# Mutating a minibinder against a Desulfobacterales peptidase A2 domain-containing protein

The starting design was a 66-residue minibinder with no well-defined position on its target, a peptidase A2 domain-containing protein from Desulfobacterales. All structures and binding outcomes here are predictions, with no affinity measurements behind them.

Target, possibly one domain of the full protein: MRYNLPFIKIKVGYRNLSIDIPNILLDTGSATTILNADILYSIGVKPEANDTTAQIVGIGGEESVYHKIIDFIQIENKLLYDFKIDVGILDYGFEIDGILGMDFLLEANAIIDLKKKVILF

Starting design: PLFEDGEKVPLFYQNENGKWRAELLSGKEAEETIEKNKVKFAMFRYVDENGNENPMEVVDVEKARQ

In silico complex, binder last:
């Protein structure tokens, strides 16, 4: 049960593949957007030599991530190309496929209306 | 050896069941984990002999052991 938490669906594209990811937490408290490693592996995203990495602090404490530039990230009618994401495990004790952070929200010029439960671009 | 003894290292790897894992492990535990899971690529951070922290990076394990 995810009552009172703002979960959204996104689409992510990488090379010739794309995938819809339904359980993305909208989190203005996260500096970066983080997506689940196993989900992204299904469309060919994996650690490669020369990928940069980081240690981030999030809902479950500190987490190691690697960076990947995905071809696009899409929410409803808003689409950003060549977007850098963090790829992590996201094992927080509840089902979550990713976190949409301030990097996306600022680049997309998002407006969040919590009463209407919508994101405007 | 890929890891110094002492402080724990973050290790990001794919386990033998195909699932991606991230763990904080001692150097010894990290070496054992890499060997057990036949890890090809790993992420870790290290401190060099001068005490400088190097950024965490993705490493091709086979090449690193040469």
């Amino acid at each position: 049960m995810r009552y009172n938490l703002p979960f959204i669906k996104i689409k992510v594209g990488y090379r010739n593949l794309s995938i819809d990811i339904p359980n993305i937490l909208l989190d203005t408290g996260s500096a970066t957007t983080i997506l689940n490693a196993d989900i992204l592996y299904s469309i060919g995203v994996k650690p490669e030599a020369n990928d940069t990495t980081a240690q981030i602090v999030g809902i479950g404490g500190e987490e190691s991530v690697y960076h990947k530039i995905i071809d696009f990230i899409q929410i409803e009618n808003k689409l950003l190309y060549d977007f850098k994401i963090d790829v992590g495990i996201l094992d927080y004790g509840f089902e979550i496929d990713g976190i949409l952070g301030m990097d996306f929200l600022l680049e997309a010029n998002a407006i969040i209306d919590l009463k209407k439960k919508v994101i405007l671009f | 050896p890929l890891f110094e003894d002492g402080e724990k290292v973050p290790l990001f790897y794919q386990n033998e069941n195909g699932k991606w894992r991230a763990e904080l492990l001692s150097g010894k535990e990290a070496e054992e984990t890499i060997e057990k899971n036949k890890v090809k690529f790993a992420m870790f951070r290290y401190v060099d002999e001068n005490g400088n922290e190097n950024p965490m990076e993705v490493v091709d394990v086979e090449k690193a052991r040469q």

Each candidate carried one mutation and was compared with the parent sequence, the best design up to that point. Residues belong to the binder unless assigned to the target.

## K19->H

Histidine in place of K19, on strand 2, left the modelled likelihood of binding about the same. Neither version had a reliable placement, so the effect of the shorter, mostly neutral side chain on contacts could not be read.

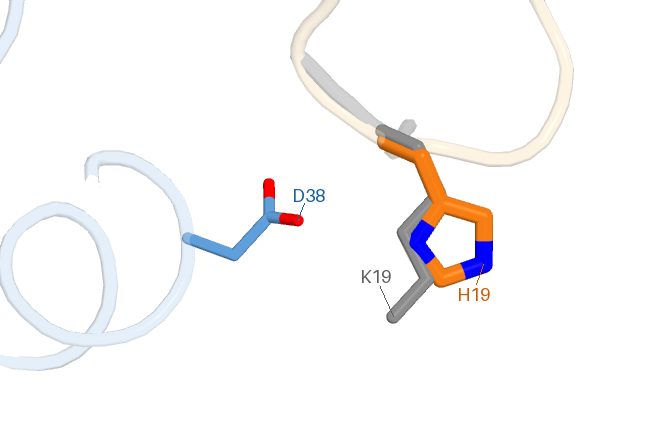
K19->H near target D38, with the old side chain in gray, the new one in orange and the target's residues in blue. Dashes in these pictures mark polar contacts in a single prediction; the text follows the consensus of the predictions, so the two can differ.

## F41->W

With tryptophan replacing F41 on strand 3, the candidate was about as likely to bind, by the model. The phenylalanine had no dependable pose, and the larger ring found no consistent partner on the target.

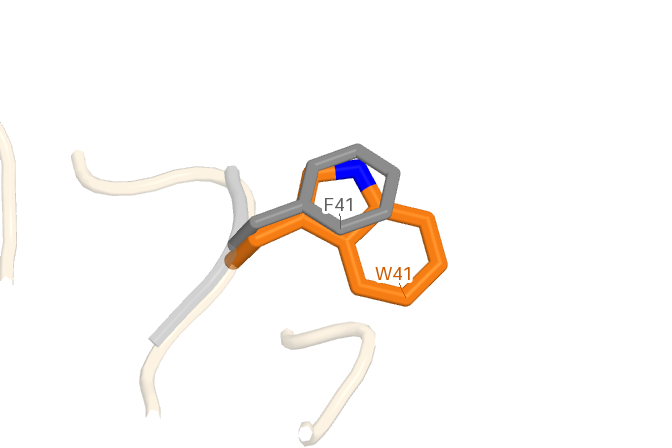
F41->W, with the old binder laid onto the new pose and no target residue close enough to draw.

## E57->Q

Changing E57 on strand 4 to glutamine made little difference to predicted binding. The mutation removed a negative charge while preserving size, and the binder's position stayed uncertain.

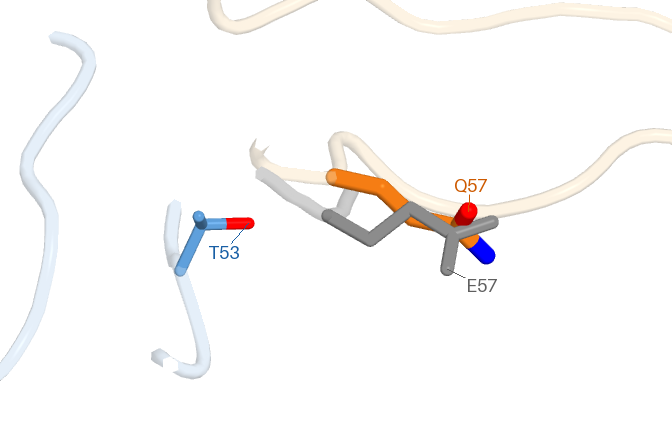
E57->Q, shown with target T53.

## E57->H

Histidine at the same position was also no more likely to bind, by the model. Like the amide, the ring produced no settled pose, suggesting that removing this charge was not enough.

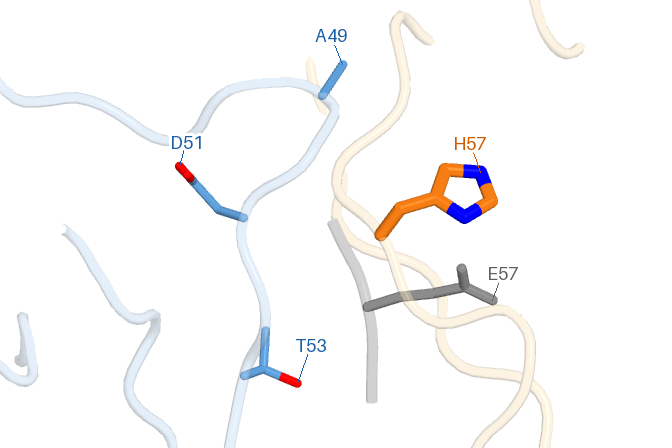
E57->H, shown with target A49, D51 and T53.

## K19->Y

Tyrosine at position 19 left the computed prospects of binding essentially unchanged. The placement was unresolved with either lysine or the aromatic ring, and the starting design remained the parent sequence.

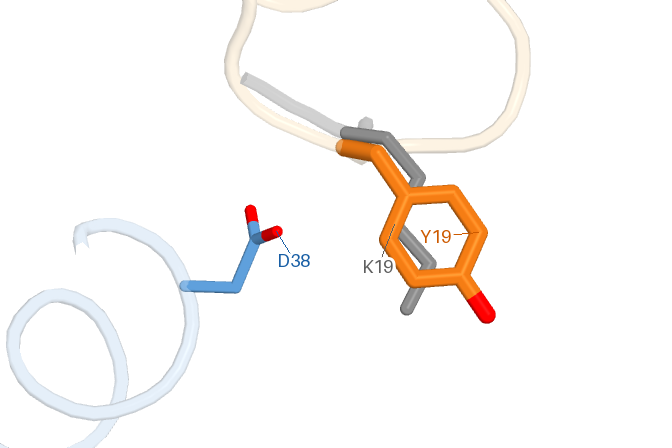
K19->Y near target D38.

## P10->I

Replacing P10 on strand 1 with isoleucine made the candidate more likely to bind, by the model. The binder now took a defined pose, with I10 against target Q55 and S64. Proline lacks a backbone amide hydrogen and often disrupts strands, whereas beta-branched isoleucine suits them, so the gain may reflect a more regular strand as well as new packing. The mutation was carried forward.

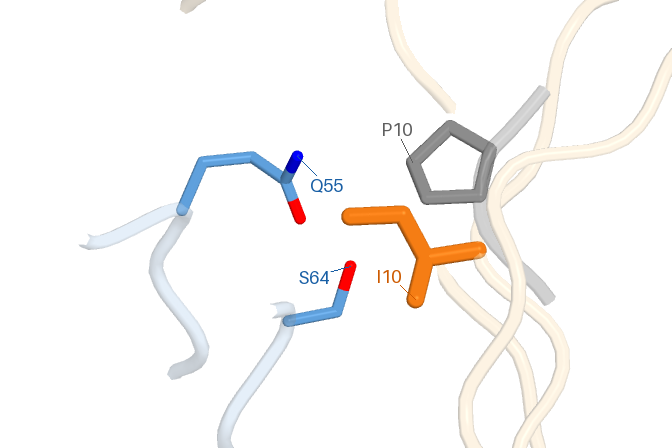
P10->I, shown with target Q55 and S64.

## V58->L

Leucine in place of V58, on strand 4, had little effect on predicted binding and was not kept. Valine had rested against target E48 and A49, while leucine made no lasting contact. M56 also lost target E48, but M43 picked up both of valine's former partners, which may have compensated.

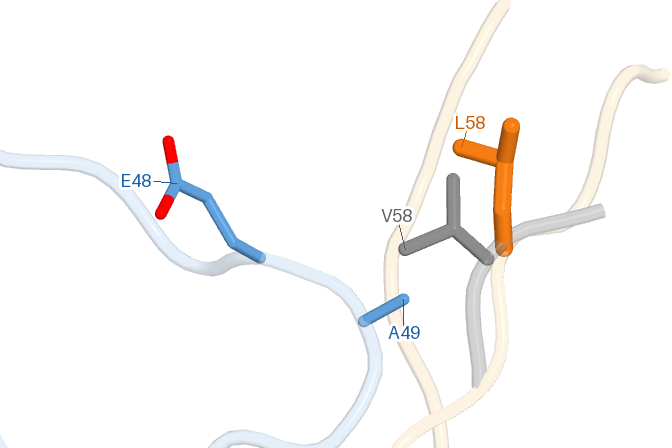
V58->L, shown with target E48 and A49.

## Q14->S

The model made binding far less likely when Q14 on strand 1 became serine. Glutamine had lain against Y41 in a target helix, and without it the binder lost its defined pose. Serine is also polar, but was probably too short to reach the ring.

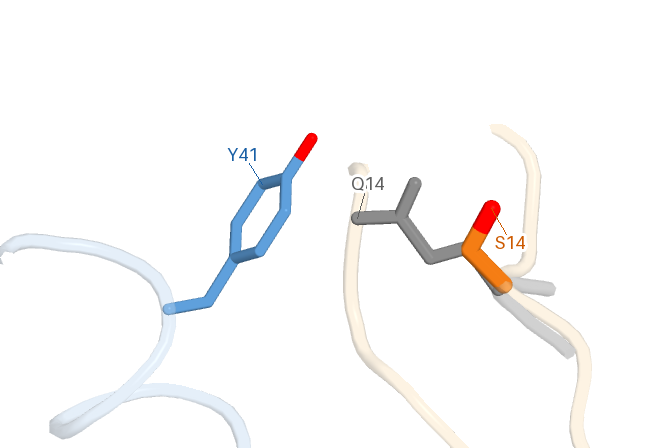
Q14->S near target Y41, with the variant laid onto the earlier design's pose.

## Q14->A

Alanine at position 14 likewise left the candidate far less likely to bind, by the model. The pose that had brought glutamine against target Y41 again became uncertain. Since polar and nonpolar short side chains both failed, reach appeared to matter here.

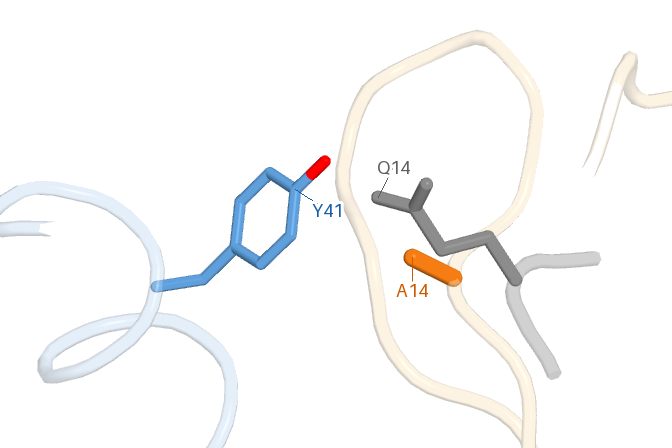
Q14->A near target Y41.

## F12->S

Exchanging F12 on strand 1 for serine sharply lowered the predicted likelihood of binding. The phenyl ring had nestled among target P47, T53, V65 and Y66, whereas the serine candidate had no reliable placement. A small hydroxyl-bearing side chain presumably could not cover this largely nonpolar patch.

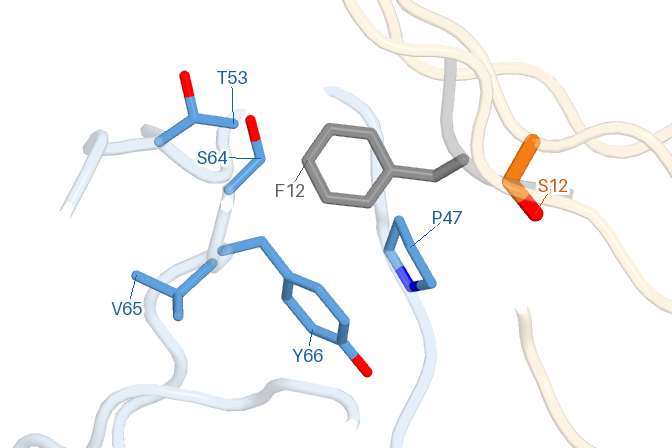
F12->S, shown with target P47, T53, S64, V65 and Y66.

## A22->L

With leucine replacing A22 on strand 2, binding was far less likely, by the model. Alanine's methyl group had sat against target S64, and the leucine candidate could not be placed with confidence. The likely explanation was too little room for the added bulk.

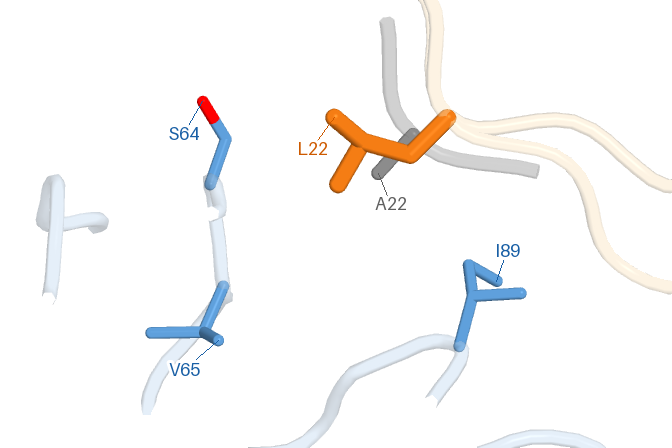
A22->L, shown with target S64, V65 and I89.

## K19->F

Phenylalanine at position 19 made the candidate less likely to bind, by the model. Lysine had only grazed target D38; the ring packed against it, while M56 lost contact with target Y66. A nonpolar ring is a poor partner for a carboxylate and may have shifted the binder. Histidine and tyrosine had shown no such penalty, but were tried when there was no defined pose to disturb.

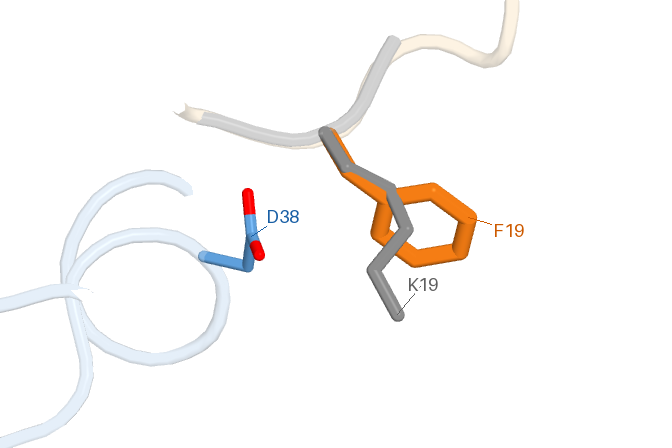
K19->F near target D38.

## F41->E

Glutamate in place of F41 made binding far more likely, by the model, and joined P10->I in the parent sequence. Phenylalanine had made no consistent target contact, and glutamate only brushed target K46, too little to explain so large a gain. Attraction to that lysine's positive charge, or removal of an unused hydrophobic ring, may have helped. Either would fit the earlier lack of benefit from tryptophan.

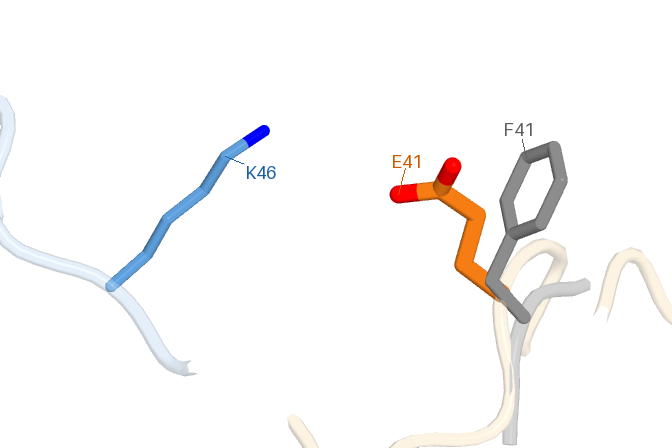
F41->E near target K46.

## A22->K

Lysine at position 22 greatly reduced the modelled chance of binding. In this parent sequence alanine touched target I89, and with lysine the defined pose disappeared. Both a hydrophobic and a charged replacement had now failed, pointing to size as the shared problem.

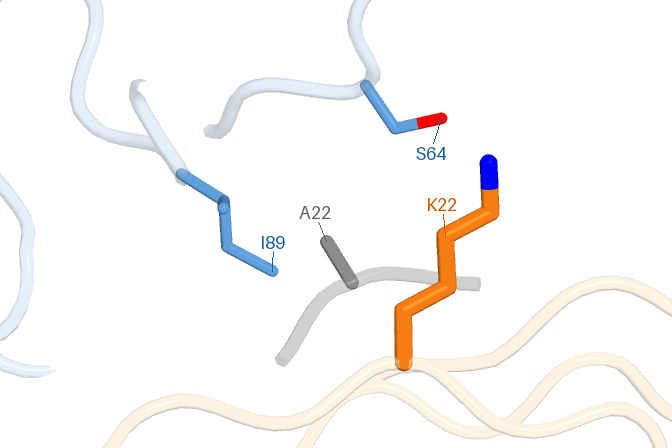
A22->K, shown with target S64 and I89.

## V58->T

The candidate with threonine at position 58 was less likely to bind, by the model. Valine's packing against target E48 and A49 dwindled to a light touch on the latter. M43 took up both partners and M56 reached target T53, but I10 lost target S64. Threonine resembles valine in shape but carries a hydroxyl, and leucine had been tolerated, so nonpolar character seemed more important than exact shape.

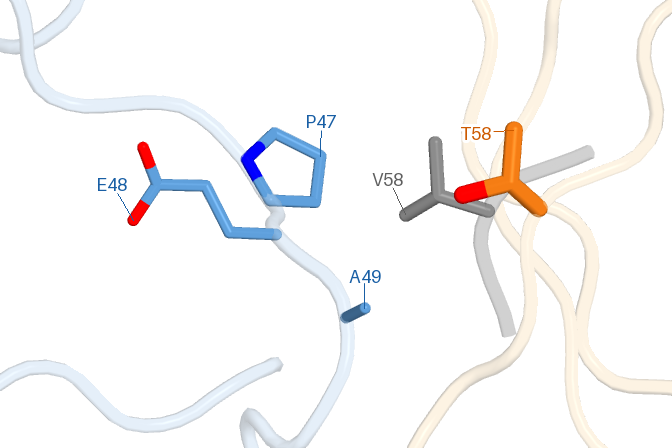
V58->T, shown with target P47, E48 and A49.

## R45->V

Valine in place of R45, on strand 3, raised the predicted likelihood of binding and was carried forward. Arginine had both packed against target T53 and hydrogen-bonded to it. Valine kept the packing, while the binder's loop residue E53 gained contact with target T53, hydrogen-bonding to it and to the backbone of target A54. The shorter side chain may have cleared room for that glutamate.

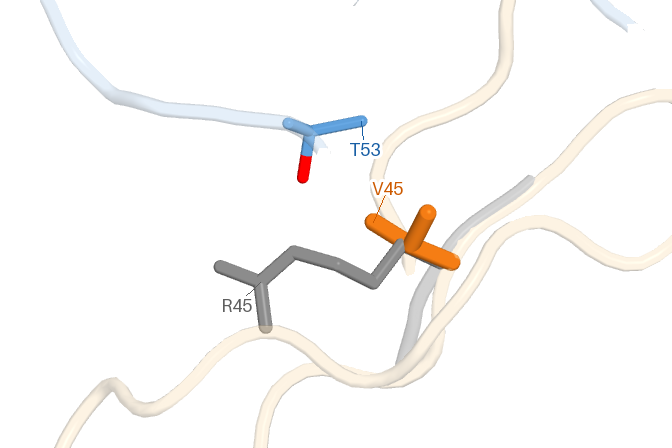
R45->V near target T53.

## E53->L

Mutating the binder's E53 to leucine left it about as likely to bind, by the model, so the parent sequence stood. Leucine preserved the packing against target T53 and A54, but gave up hydrogen bonds to target T53, Q55 and the A54 backbone. Meanwhile I10 gained target Q55 and A22 gained target I89, contacts that may have offset the loss.

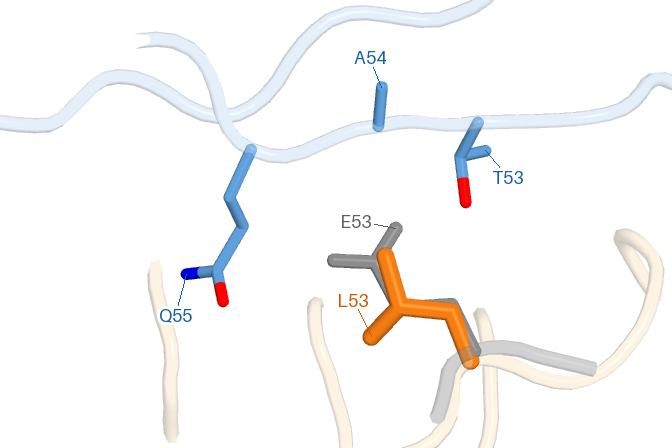
E53->L, shown with target T53, A54 and Q55.

## P10->I + F41->E + R45->V

The best design overall combined these three mutations and was far more likely to bind than the starting design, by the model, with a confidently predicted interface.

Final design: PLFEDGEKVILFYQNENGKWRAELLSGKEAEETIEKNKVKEAMFVYVDENGNENPMEVVDVEKARQ

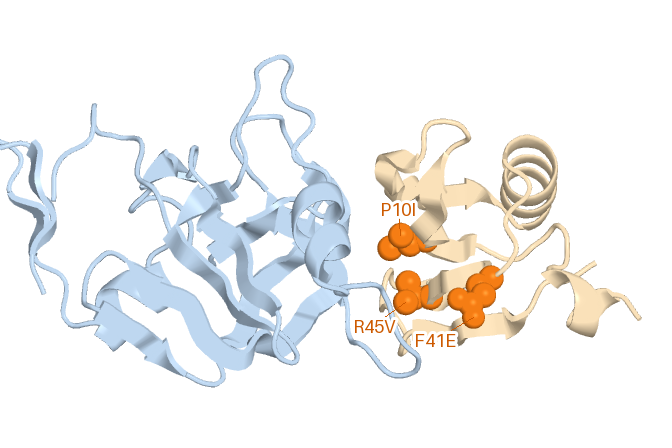
The whole final complex, with the target in pale blue, the binder in pale orange and the side chains that differ from the start as orange spheres.

## What this target wants from a binder

The predictions favored an interface anchored on strand 1: isoleucine at position 10 beside target S64, a large hydrophobic ring at 12 against target P47, T53, V65 and Y66, and glutamine's reach at 14 toward target Y41. Elsewhere they favored a small residue at 22, glutamate over an aromatic at 41, compact valine at 45, and a nonpolar side chain at 58. Position 53 accepted either glutamate or leucine.

Other residues shared the modelled interface, though their preferences went untested. W20 lay against target A37, D38, Y41 and P47, and R21 formed a salt bridge with target D91. M43 met target P47, and P55 met target N50. M56 packed against target P47, E48, D51 and Y66, and its backbone hydrogen-bonded to that of target N50 and D51.

The predictions argued against proline at 10, short side chains at 12 or 14, phenylalanine at 19, added bulk at 22, and polar threonine at 58.